In silico mutation of an antibody Fv against a GNAT family N-acetyltransferase

The target is a GNAT family N-acetyltransferase from Hyphomicrobiales, and the sequence shown may be one domain of it. GNAT enzymes transfer an acetyl group from acetyl-CoA to an acceptor molecule. The binder is an antibody Fv, a heavy-chain and a light-chain variable domain. Structures and binding effects in this document are all model predictions, not experimental findings.

Target sequence: MVVTIRAITLGDAAGYNAVLGAVAREQKYLRMTDAPPIERTRNFVAHNIERRNPHLVAVNQDVVIGWCDICREPDMARHVGSLGMGVMSGFRGRGVGSALMKSALAAAKEEGFKRIELEVYASNTKAIALYERFGFEREGLRRKAVCIQNAWDDVVPMGLLWL

Starting design: VH: QVQLVQSGAEVKKPGASVKVSCKASGYKFTIYSIHWVRQAPGQGLEWMGWISALDGTTNYTQMFQGRVTMTRDTSISTAYMEVSRLRSDDTAVYYCARDYMGPLMSVFGLVWGKGTTVTVSS VL: QSALTQPPSASGSPGQSVTISCTGTSSDVGLGEYVSWYQQHPGKAPKLMIYEVSRRPSGVPDRFSGSKSGNTASLTVSGLQAEDEADYYCSSLDYSGKVVFGGGTKLTVL

Modelled complex:
Amino acid sequence: MVVTIRAITLGDAAGYNAVLGAVAREQKYLRMTDAPPIERTRNFVAHNIERRNPHLVAVNQDVVIGWCDICREPDMARHVGSLGMGVMSGFRGRGVGSALMKSALAAAKEEGFKRIELEVYASNTKAIALYERFGFEREGLRRKAVCIQNAWDDVVPMGLLWL
Amino acid sequence: QVQLVQSGAEVKKPGASVKVSCKASGYKFTIYSIHWVRQAPGQGLEWMGWISALDGTTNYTQMFQGRVTMTRDTSISTAYMEVSRLRSDDTAVYYCARDYMGPLMSVFGLVWGKGTTVTVSS
Amino acid sequence: QSALTQPPSASGSPGQSVTISCTGTSSDVGLGEYVSWYQQHPGKAPKLMIYEVSRRPSGVPDRFSGSKSGNTASLTVSGLQAEDEADYYCSSLDYSGKVVFGGGTKLTVL
Repeated sequence: MVVTIRAITLGDAAGYNAVLGAVAREQKYLRMTDAPPIERTRNFVAHNIERRNPHLVAVNQDVVIGWCDICREPDMARHVGSLGMGVMSGFRGRGVGSALMKSALAAAKEEGFKRIELEVYASNTKAIALYERFGFEREGLRRKAVCIQNAWDDVVPMGLLWL
Repeated sequence: QVQLVQSGAEVKKPGASVKVSCKASGYKFTIYSIHWVRQAPGQGLEWMGWISALDGTTNYTQMFQGRVTMTRDTSISTAYMEVSRLRSDDTAVYYCARDYMGPLMSVFGLVWGKGTTVTVSS
Repeated sequence: QSALTQPPSASGSPGQSVTISCTGTSSDVGLGEYVSWYQQHPGKAPKLMIYEVSRRPSGVPDRFSGSKSGNTASLTVSGLQAEDEADYYCSSLDYSGKVVFGGGTKLTVL
């Protein structure tokens, strides 16, 4: 299995939208429950490229199987990046998430971010462990902040500082 | 600071057309869609559609299909919305709006212009 | 097309908390974190108060908070003040990615 980590291009929008939708429909990891309209995804990709927001894809045999994006916050928080990521179900537990994270954080450091933050469901213990290995620290607990398929979950905000 | 500056109030007769402008500043115009929303007197908000500033792709509600034309001029960072064959029930305030943080995967929120009052009367 | 249902009115006394609900008739509210809330004073444009279900734009006081449970989003205004008297609209995307608005809630400060 050969997985390439690289920067996203506008040509990747359809494949990226497909992996977004596949992960979202699991109703386990993302706040969205389905892929956004392709036009929104294309505009998001264009936005990230224009603003130099790190946006990586993981590719296997020309198929997008994962992503990691770090989007700059506006105004007085412009030193902050919000991180989102996901990996297609069949490719989990094989170091793809770590490779995406490593490349995205390196790009964010190069672009002058001083803080990276994310939110993760408390039940997603594997993702939390991954984030902690990369130096993210938990910054609180929003108790019962989501209800997914009739089950309550908490939201854990996490931050990584390069100050 | 993001600003959406709309053209002034219009008074039209039934059957005419109206074209409202929305000049954007404070951001890169081409990477955000512009939404158009109207509000009849005493009524709620009604989404009309959006235009991609990037490539001019549009998406209209069914009710306006065939009567609305959304365009943009990227050289002056301006979006336009035109409604043809006006009826008295097209009397409303017409707003342009942009996504607050852009078309992010899980983010949706609008930043609004001040609105343009269009009155259609005989 | 899916609709978002809001109560037509809500009220509270100064200093109290008021919660306004927004319920989808499908999974519109559940399409990720697309829920946003707008405050509109008479004669003014709507103002974004909450996006991404629970996040506040710069300049919005923390007494405005949002949450979601299943197909119902909520806006809570705590420490109610006279200036909070306005119309409040929720918004999301439908299955086809079109924008939908709730019918609005008139909040009265007693």

Residues are numbered sequentially along each chain. The target site combines a helical stretch (E39, R40, T41, R42, N43, F44, A46, H47, E50) with a greasy patch formed by Y16, L20, M32, P36 and F44. Around these lie strand residues such as D69, S82 and E117, and an acidic loop with E73 and D75. In the starting design, heavy-chain M105 fills the greasy patch, D99 and D55 form salt bridges with target R40 and R42, and I31 rests on A46, H47 and E50. On the light chain, E33 pairs with target R31 and R55 with target E73. This design is the first reference.

The first design carries light-chain G30Q, in CDR-L1. Predicted affinity probably decreases, so the reference stays. G30 only grazes target T33, and the model cannot place the glutamine reliably. The contacts do not explain the result, though a long polar side chain may suit this spot less well than none.

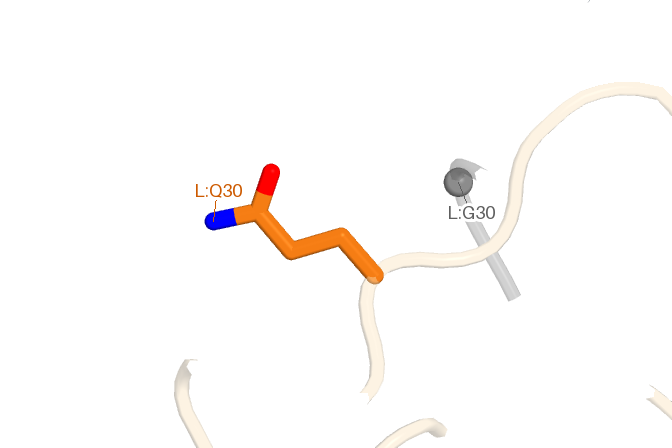
Light-chain G30Q, with the old side chain in gray and the new one in orange, laid onto the earlier design's pose; no target residue (blue) is close enough to be drawn. These views use one predicted model apiece and draw its polar contacts as dashes; the text goes by what most predictions agree on, which may be fewer bonds.

Next comes heavy-chain Y32L, in CDR-H1. Predicted affinity decreases, and the reference is kept. Y32 touches target H47 and R51 only lightly, while the position of L32 is uncertain. Leucine lacks tyrosine's aromatic ring and hydroxyl, which may be what this polar edge of the helix misses.

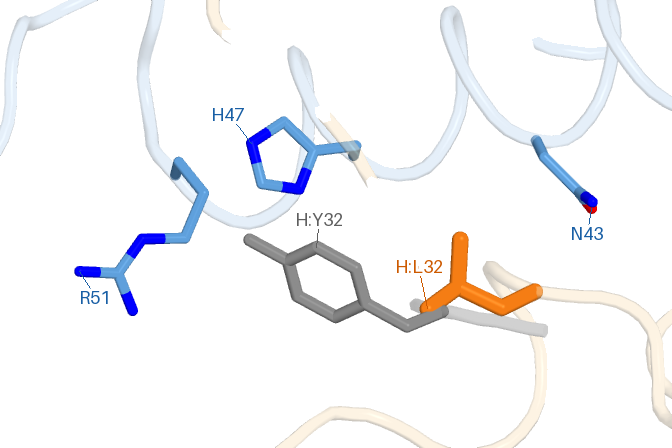
Heavy-chain Y32L near target N43, H47 and R51.

Heavy-chain D55W+D99K changes CDR-H2 and CDR-H3 together. Predicted affinity decreases, leaving the reference unchanged. Both aspartates hold salt bridges, D55 with target R42 and D99 with target R40, and neither replacement is placed with confidence. Tryptophan carries no charge and lysine would repel an arginine, so lost charge pairing is a likely reason, but the two effects cannot be separated.

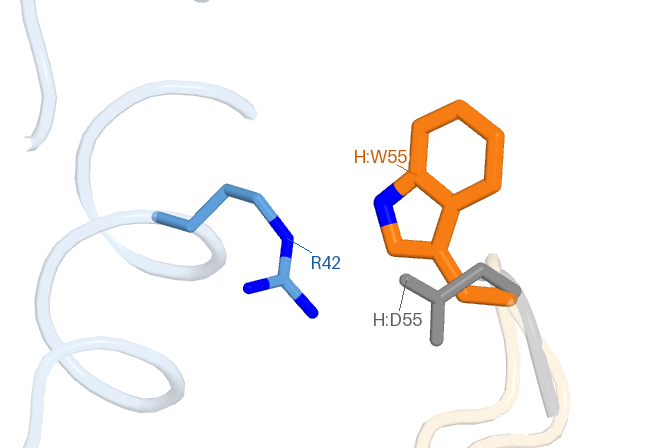
Heavy-chain D55W beside target R42, laid onto the earlier design's pose.

The light-chain mutation L31I, in CDR-L1, exchanges two greasy side chains of equal size. Predicted affinity decreases, and the reference stands. L31 has no steady contact with the target and I31 is not reliably placed, so the contacts leave this result unexplained.

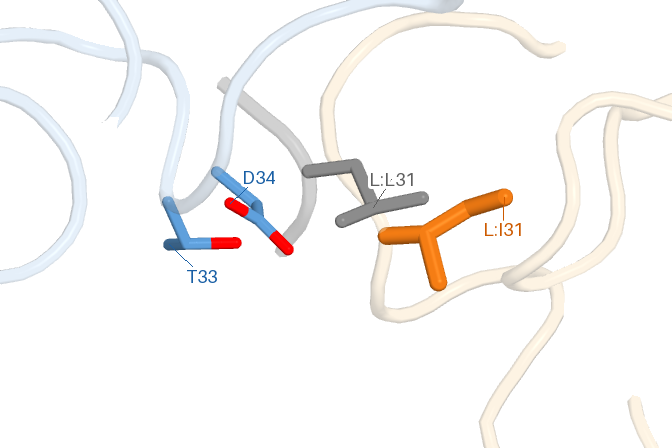
Light-chain L31I near target T33 and D34.

Heavy-chain M105L alters the CDR-H3 residue in the greasy patch. Predicted affinity increases, and L105 enters the reference. Methionine touches target Y16, L20, M32, P36, T41 and F44; leucine keeps only L20, P36 and F44, and the salt bridge from D55 to target R42 also disappears. Fewer contacts do not explain a gain. One possibility is that leucine, being less flexible, gives up less freedom on binding.

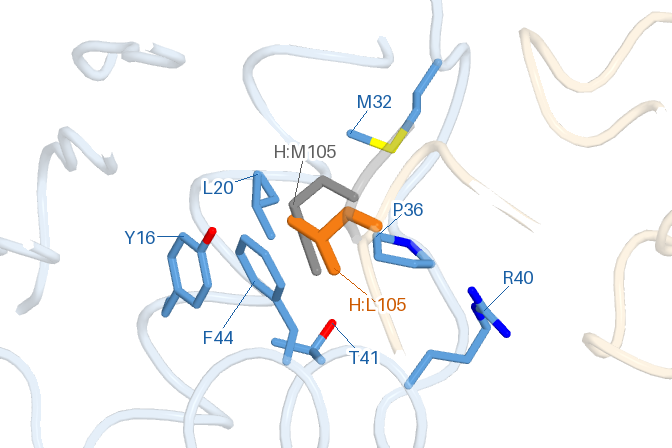
Heavy-chain M105L among target Y16, L20, M32, P36, R40, T41 and F44.

Heavy-chain L54Y+L104H puts a tyrosine in CDR-H2 and a histidine in CDR-H3. Predicted affinity increases by a large margin, and both mutations are carried forward. L54 lies against target R42; Y54 does too and also reaches L10. L104 hardly meets F44, whereas H104 hydrogen-bonds to target S82. S52 gains a hydrogen bond to R42, and M101 now contacts N43. Polar groups probably suit these polar neighbors better than leucine, but the design does not show which mutation matters more.

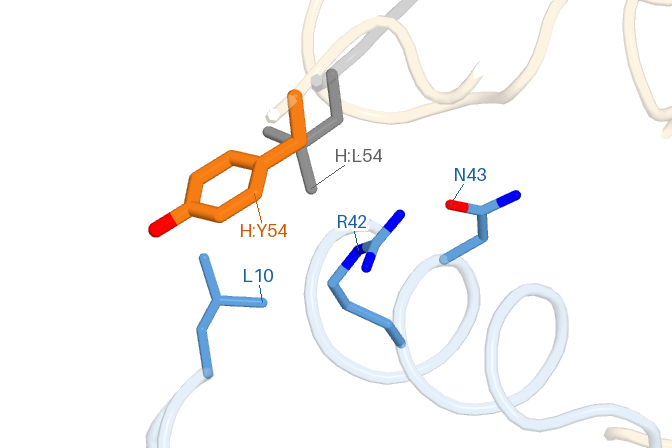
Heavy-chain L54Y near target L10, R42 and N43.

With heavy-chain I31F and light-chain E33Q, both CDR1 loops change. Predicted affinity decreases greatly, and neither mutation is kept. I31 touches target A46, H47 and E50, but F31 retains only E50. E33 forms a salt bridge with target R31, while the uncharged Q33 makes just slight contact. Contacts to target R42, E73 and D75 from elsewhere in the binder go as well. Poorer packing and a lost charge pair may both contribute.

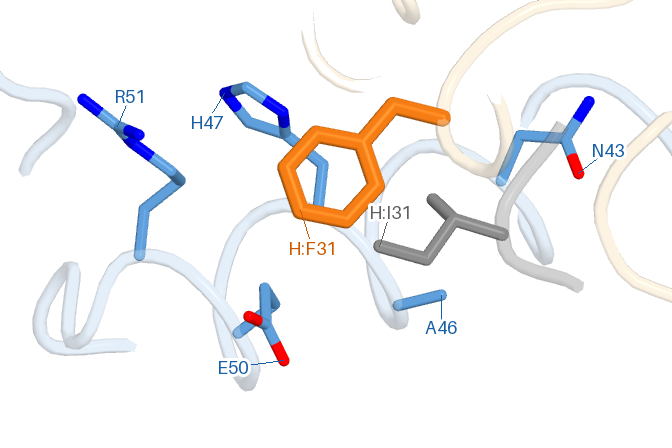
Heavy-chain I31F near target N43, A46, H47, E50 and R51.

Heavy-chain D55S+T57V+M101I spans CDR-H2 and CDR-H3. Here predicted affinity decreases, so the reference is unchanged. D55 and T57 have no steady contact beforehand; S55 gains a hydrogen bond to target E39, and V57 only skims it. M101 covers N43, F44 and H47, but I101 loses F44. Y32 also leaves H47, and S52 trades its hydrogen bond to R42 for contact with E39. The losses around the helix may outweigh the new bond, though no single mutation can be blamed.

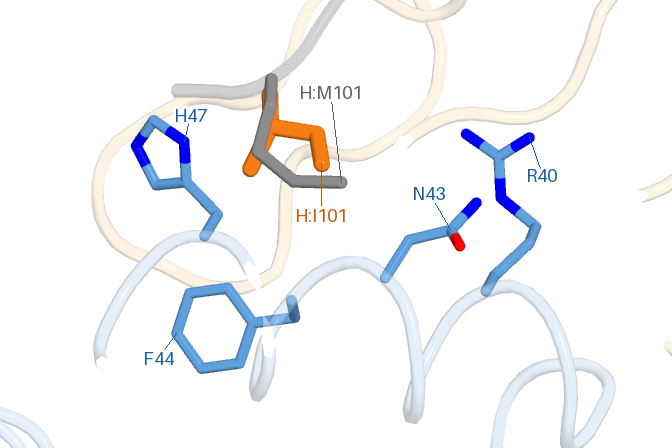
Heavy-chain M101I near target R40, N43, F44 and H47.

The next design joins heavy-chain Y32Q+S106A with light-chain G97R. Predicted affinity decreases greatly, and all three mutations are dropped. Y32 both stacks against target H47 and hydrogen-bonds to it, S106 has no steady contact, and G97 just meets P37. None of the replacements is reliably placed. Glutamine is polar but not aromatic, so losing the ring at position 32 may matter, yet the arginine or the alanine could also be at fault.

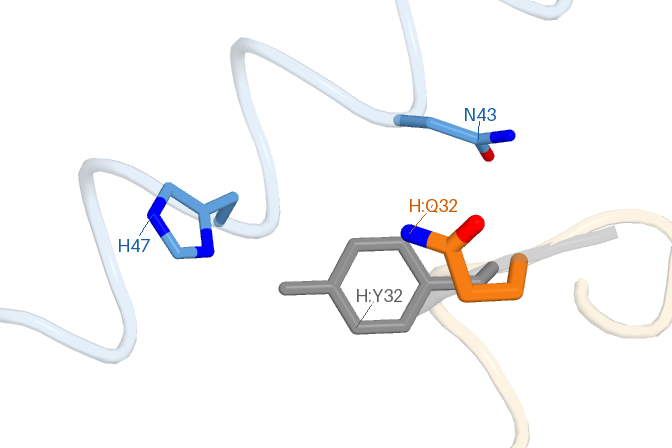
Heavy-chain Y32Q near target N43 and H47.

Heavy-chain K28L+S52V+Y54F makes three positions greasier. Predicted affinity decreases greatly, and the reference remains. K28 lies against target E50, S52 hydrogen-bonds to R42, and Y54 covers L10 and R42; the model has no dependable position for any of the new side chains. The shared theme is lost polarity beside charged target residues, a plausible cause that cannot be assigned to one position.

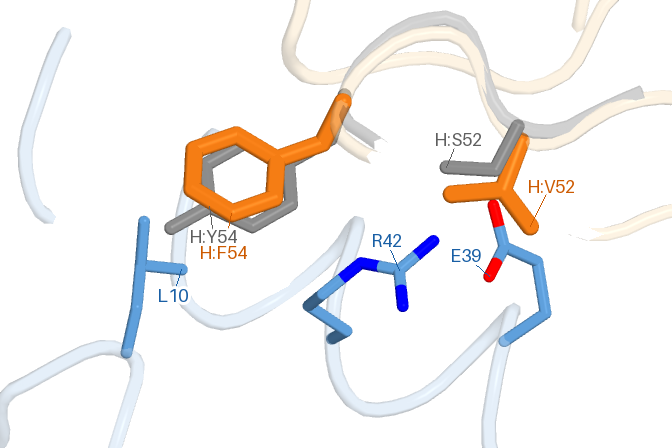
Heavy-chain Y54F and S52V near target L10, E39 and R42, laid onto the earlier design's pose.

Heavy-chain S52D+D55S+D99E rearranges the acidic residues of CDR-H2 and CDR-H3. Predicted affinity increases by a large margin, and all three mutations join the reference. S52 gives up its hydrogen bond to target R42, while D52 bonds to N43 and lies near E39. S55 skims E39, and E99 preserves the salt bridge with R40. The whole pose shifts: T57 gains a hydrogen bond to E39 and H104 one to D69, while W50 leaves E39. An acid facing this basic, polar stretch is a reasonable partial explanation, but the shift prevents crediting any one mutation.

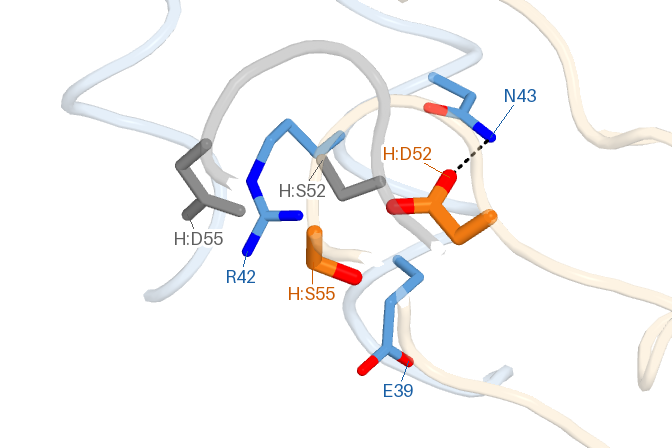
Heavy-chain S52D and D55S near target E39, R42 and N43.

Heavy-chain T57V pairs with light-chain Y34F. Predicted affinity is about the same, and the reference is retained. V57 still touches target E39 but loses the hydrogen bond that T57 makes, and position 34 has no steady contact either way. Light-chain Y51 also loses its contacts with P74 and D75, while S58 gains one with D75. The hydrogen bond from T57 may therefore contribute little.

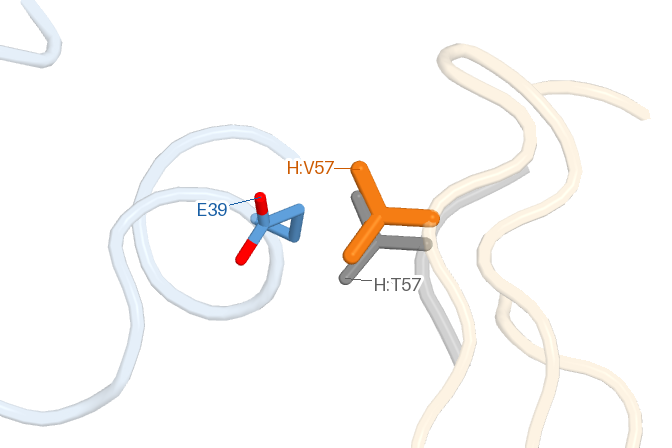
Heavy-chain T57V beside target E39.

Heavy-chain I31Y is tested with light-chain E52I. Predicted affinity decreases, and neither is adopted. Y31 keeps target A46 and E50 but loses H47. E52 sits close to E73, a like charge, and I52 removes that clash yet makes no steady contact; Y51 also drops its hydrogen bond to D75. The larger aromatic ring may fit less well than isoleucine, although the light-chain change could share the blame.

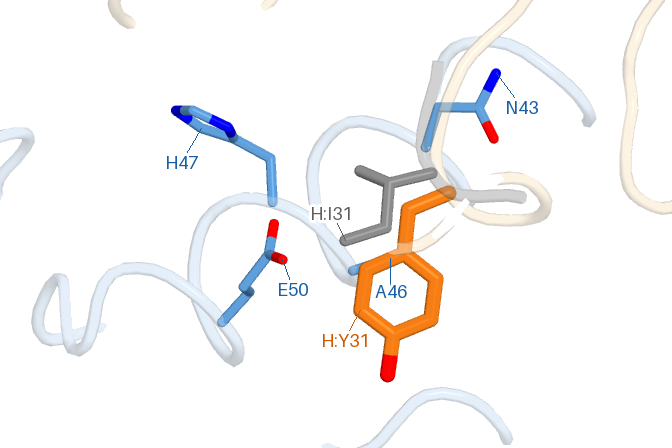
Heavy-chain I31Y near target N43, A46, H47 and E50.

Heavy-chain L105K and light-chain R55K+R56K bring in three lysines. Predicted affinity decreases greatly, leaving the reference as it was. L105 now covers target L20, M32, P36, T41 and F44; K105 keeps just L20 and F44. R55 bridges E73 and E117, but K55 holds only E73, and R56 loses a slight contact with D75. H104 also loses its hydrogen bonds to D69 and S82. A charge in a greasy patch is the likeliest problem, though the arginine changes may add to it.

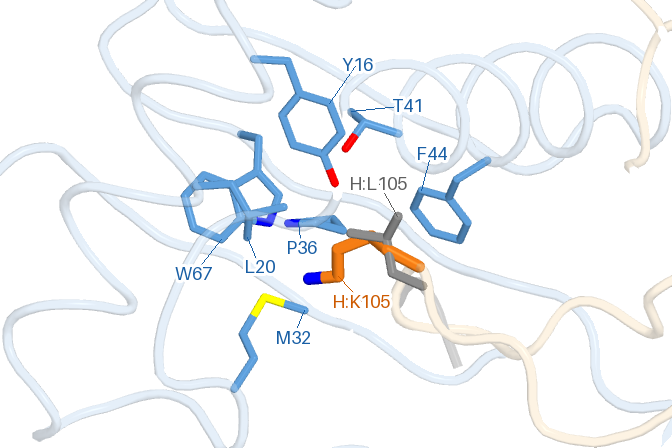
Heavy-chain L105K among target Y16, L20, M32, P36, T41, F44 and W67.

Heavy-chain T57V+F108R again swaps the CDR-H2 threonine and adds a charge in CDR-H3. Predicted affinity is essentially unchanged, so the reference stays. V57 keeps its contact with target E39 without the hydrogen bond. F108 rests on P74, whereas R108 forms a salt bridge with E73, and light-chain Y51 loses P74 and D75. The new charge pair may offset those losses.

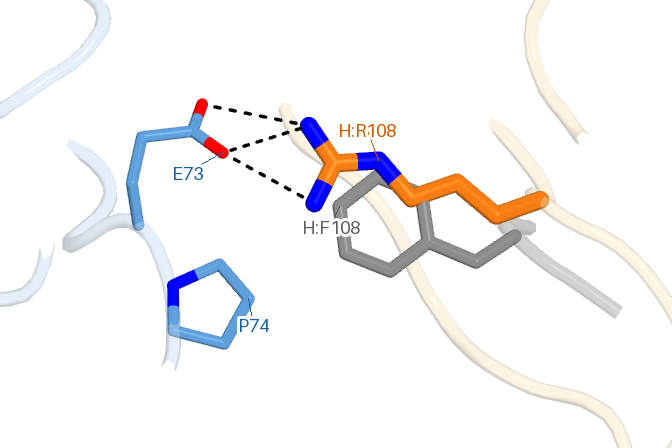
Heavy-chain F108R near target E73 and P74.

The best design overall is therefore the one that introduces S52D+D55S+D99E on top of M105L and L54Y+L104H. All six mutations are in the heavy chain, and its predicted affinity is far higher than that of the starting design.

Best design: VH: QVQLVQSGAEVKKPGASVKVSCKASGYKFTIYSIHWVRQAPGQGLEWMGWIDAYSGTTNYTQMFQGRVTMTRDTSISTAYMEVSRLRSDDTAVYYCAREYMGPHLSVFGLVWGKGTTVTVSS VL: QSALTQPPSASGSPGQSVTISCTGTSSDVGLGEYVSWYQQHPGKAPKLMIYEVSRRPSGVPDRFSGSKSGNTASLTVSGLQAEDEADYYCSSLDYSGKVVFGGGTKLTVL

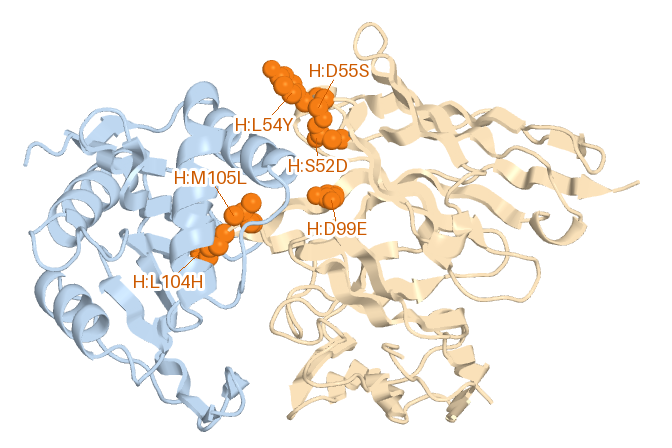
The whole complex of the best design, with the target in pale blue, the binder in pale orange and the side chains that differ from the start as orange spheres.

What this target wants, according to the predictions, is a heavy chain that matches its helix and greasy patch. Position 105 favors a compact greasy side chain: leucine does better than methionine, and lysine appears only in a design that drops sharply. Position 31 favors isoleucine, since phenylalanine and tyrosine both lose contact with H47, each in a design with a second mutation. Position 32 favors tyrosine beside H47; leucine alone lowers predicted affinity, and glutamine does no better in company.

Near R40, position 99 suits an acid, aspartate or glutamate, and lysine should be avoided. Tyrosine at 54, histidine at 104 and aspartate at 52 all arrive in strongly improved designs, but their separate shares are unknown. Serine at 55 appears in both a better and a worse design, so it depends on its surroundings. Position 57 tolerates valine.

On the light chain, the predictions favor keeping E33 opposite target R31 and R55 opposite E73 and E117, though neither was tested alone. Above all, avoid placing charge in the greasy patch, stripping polarity from the side chains around R42, or setting a positive charge against the target's arginines.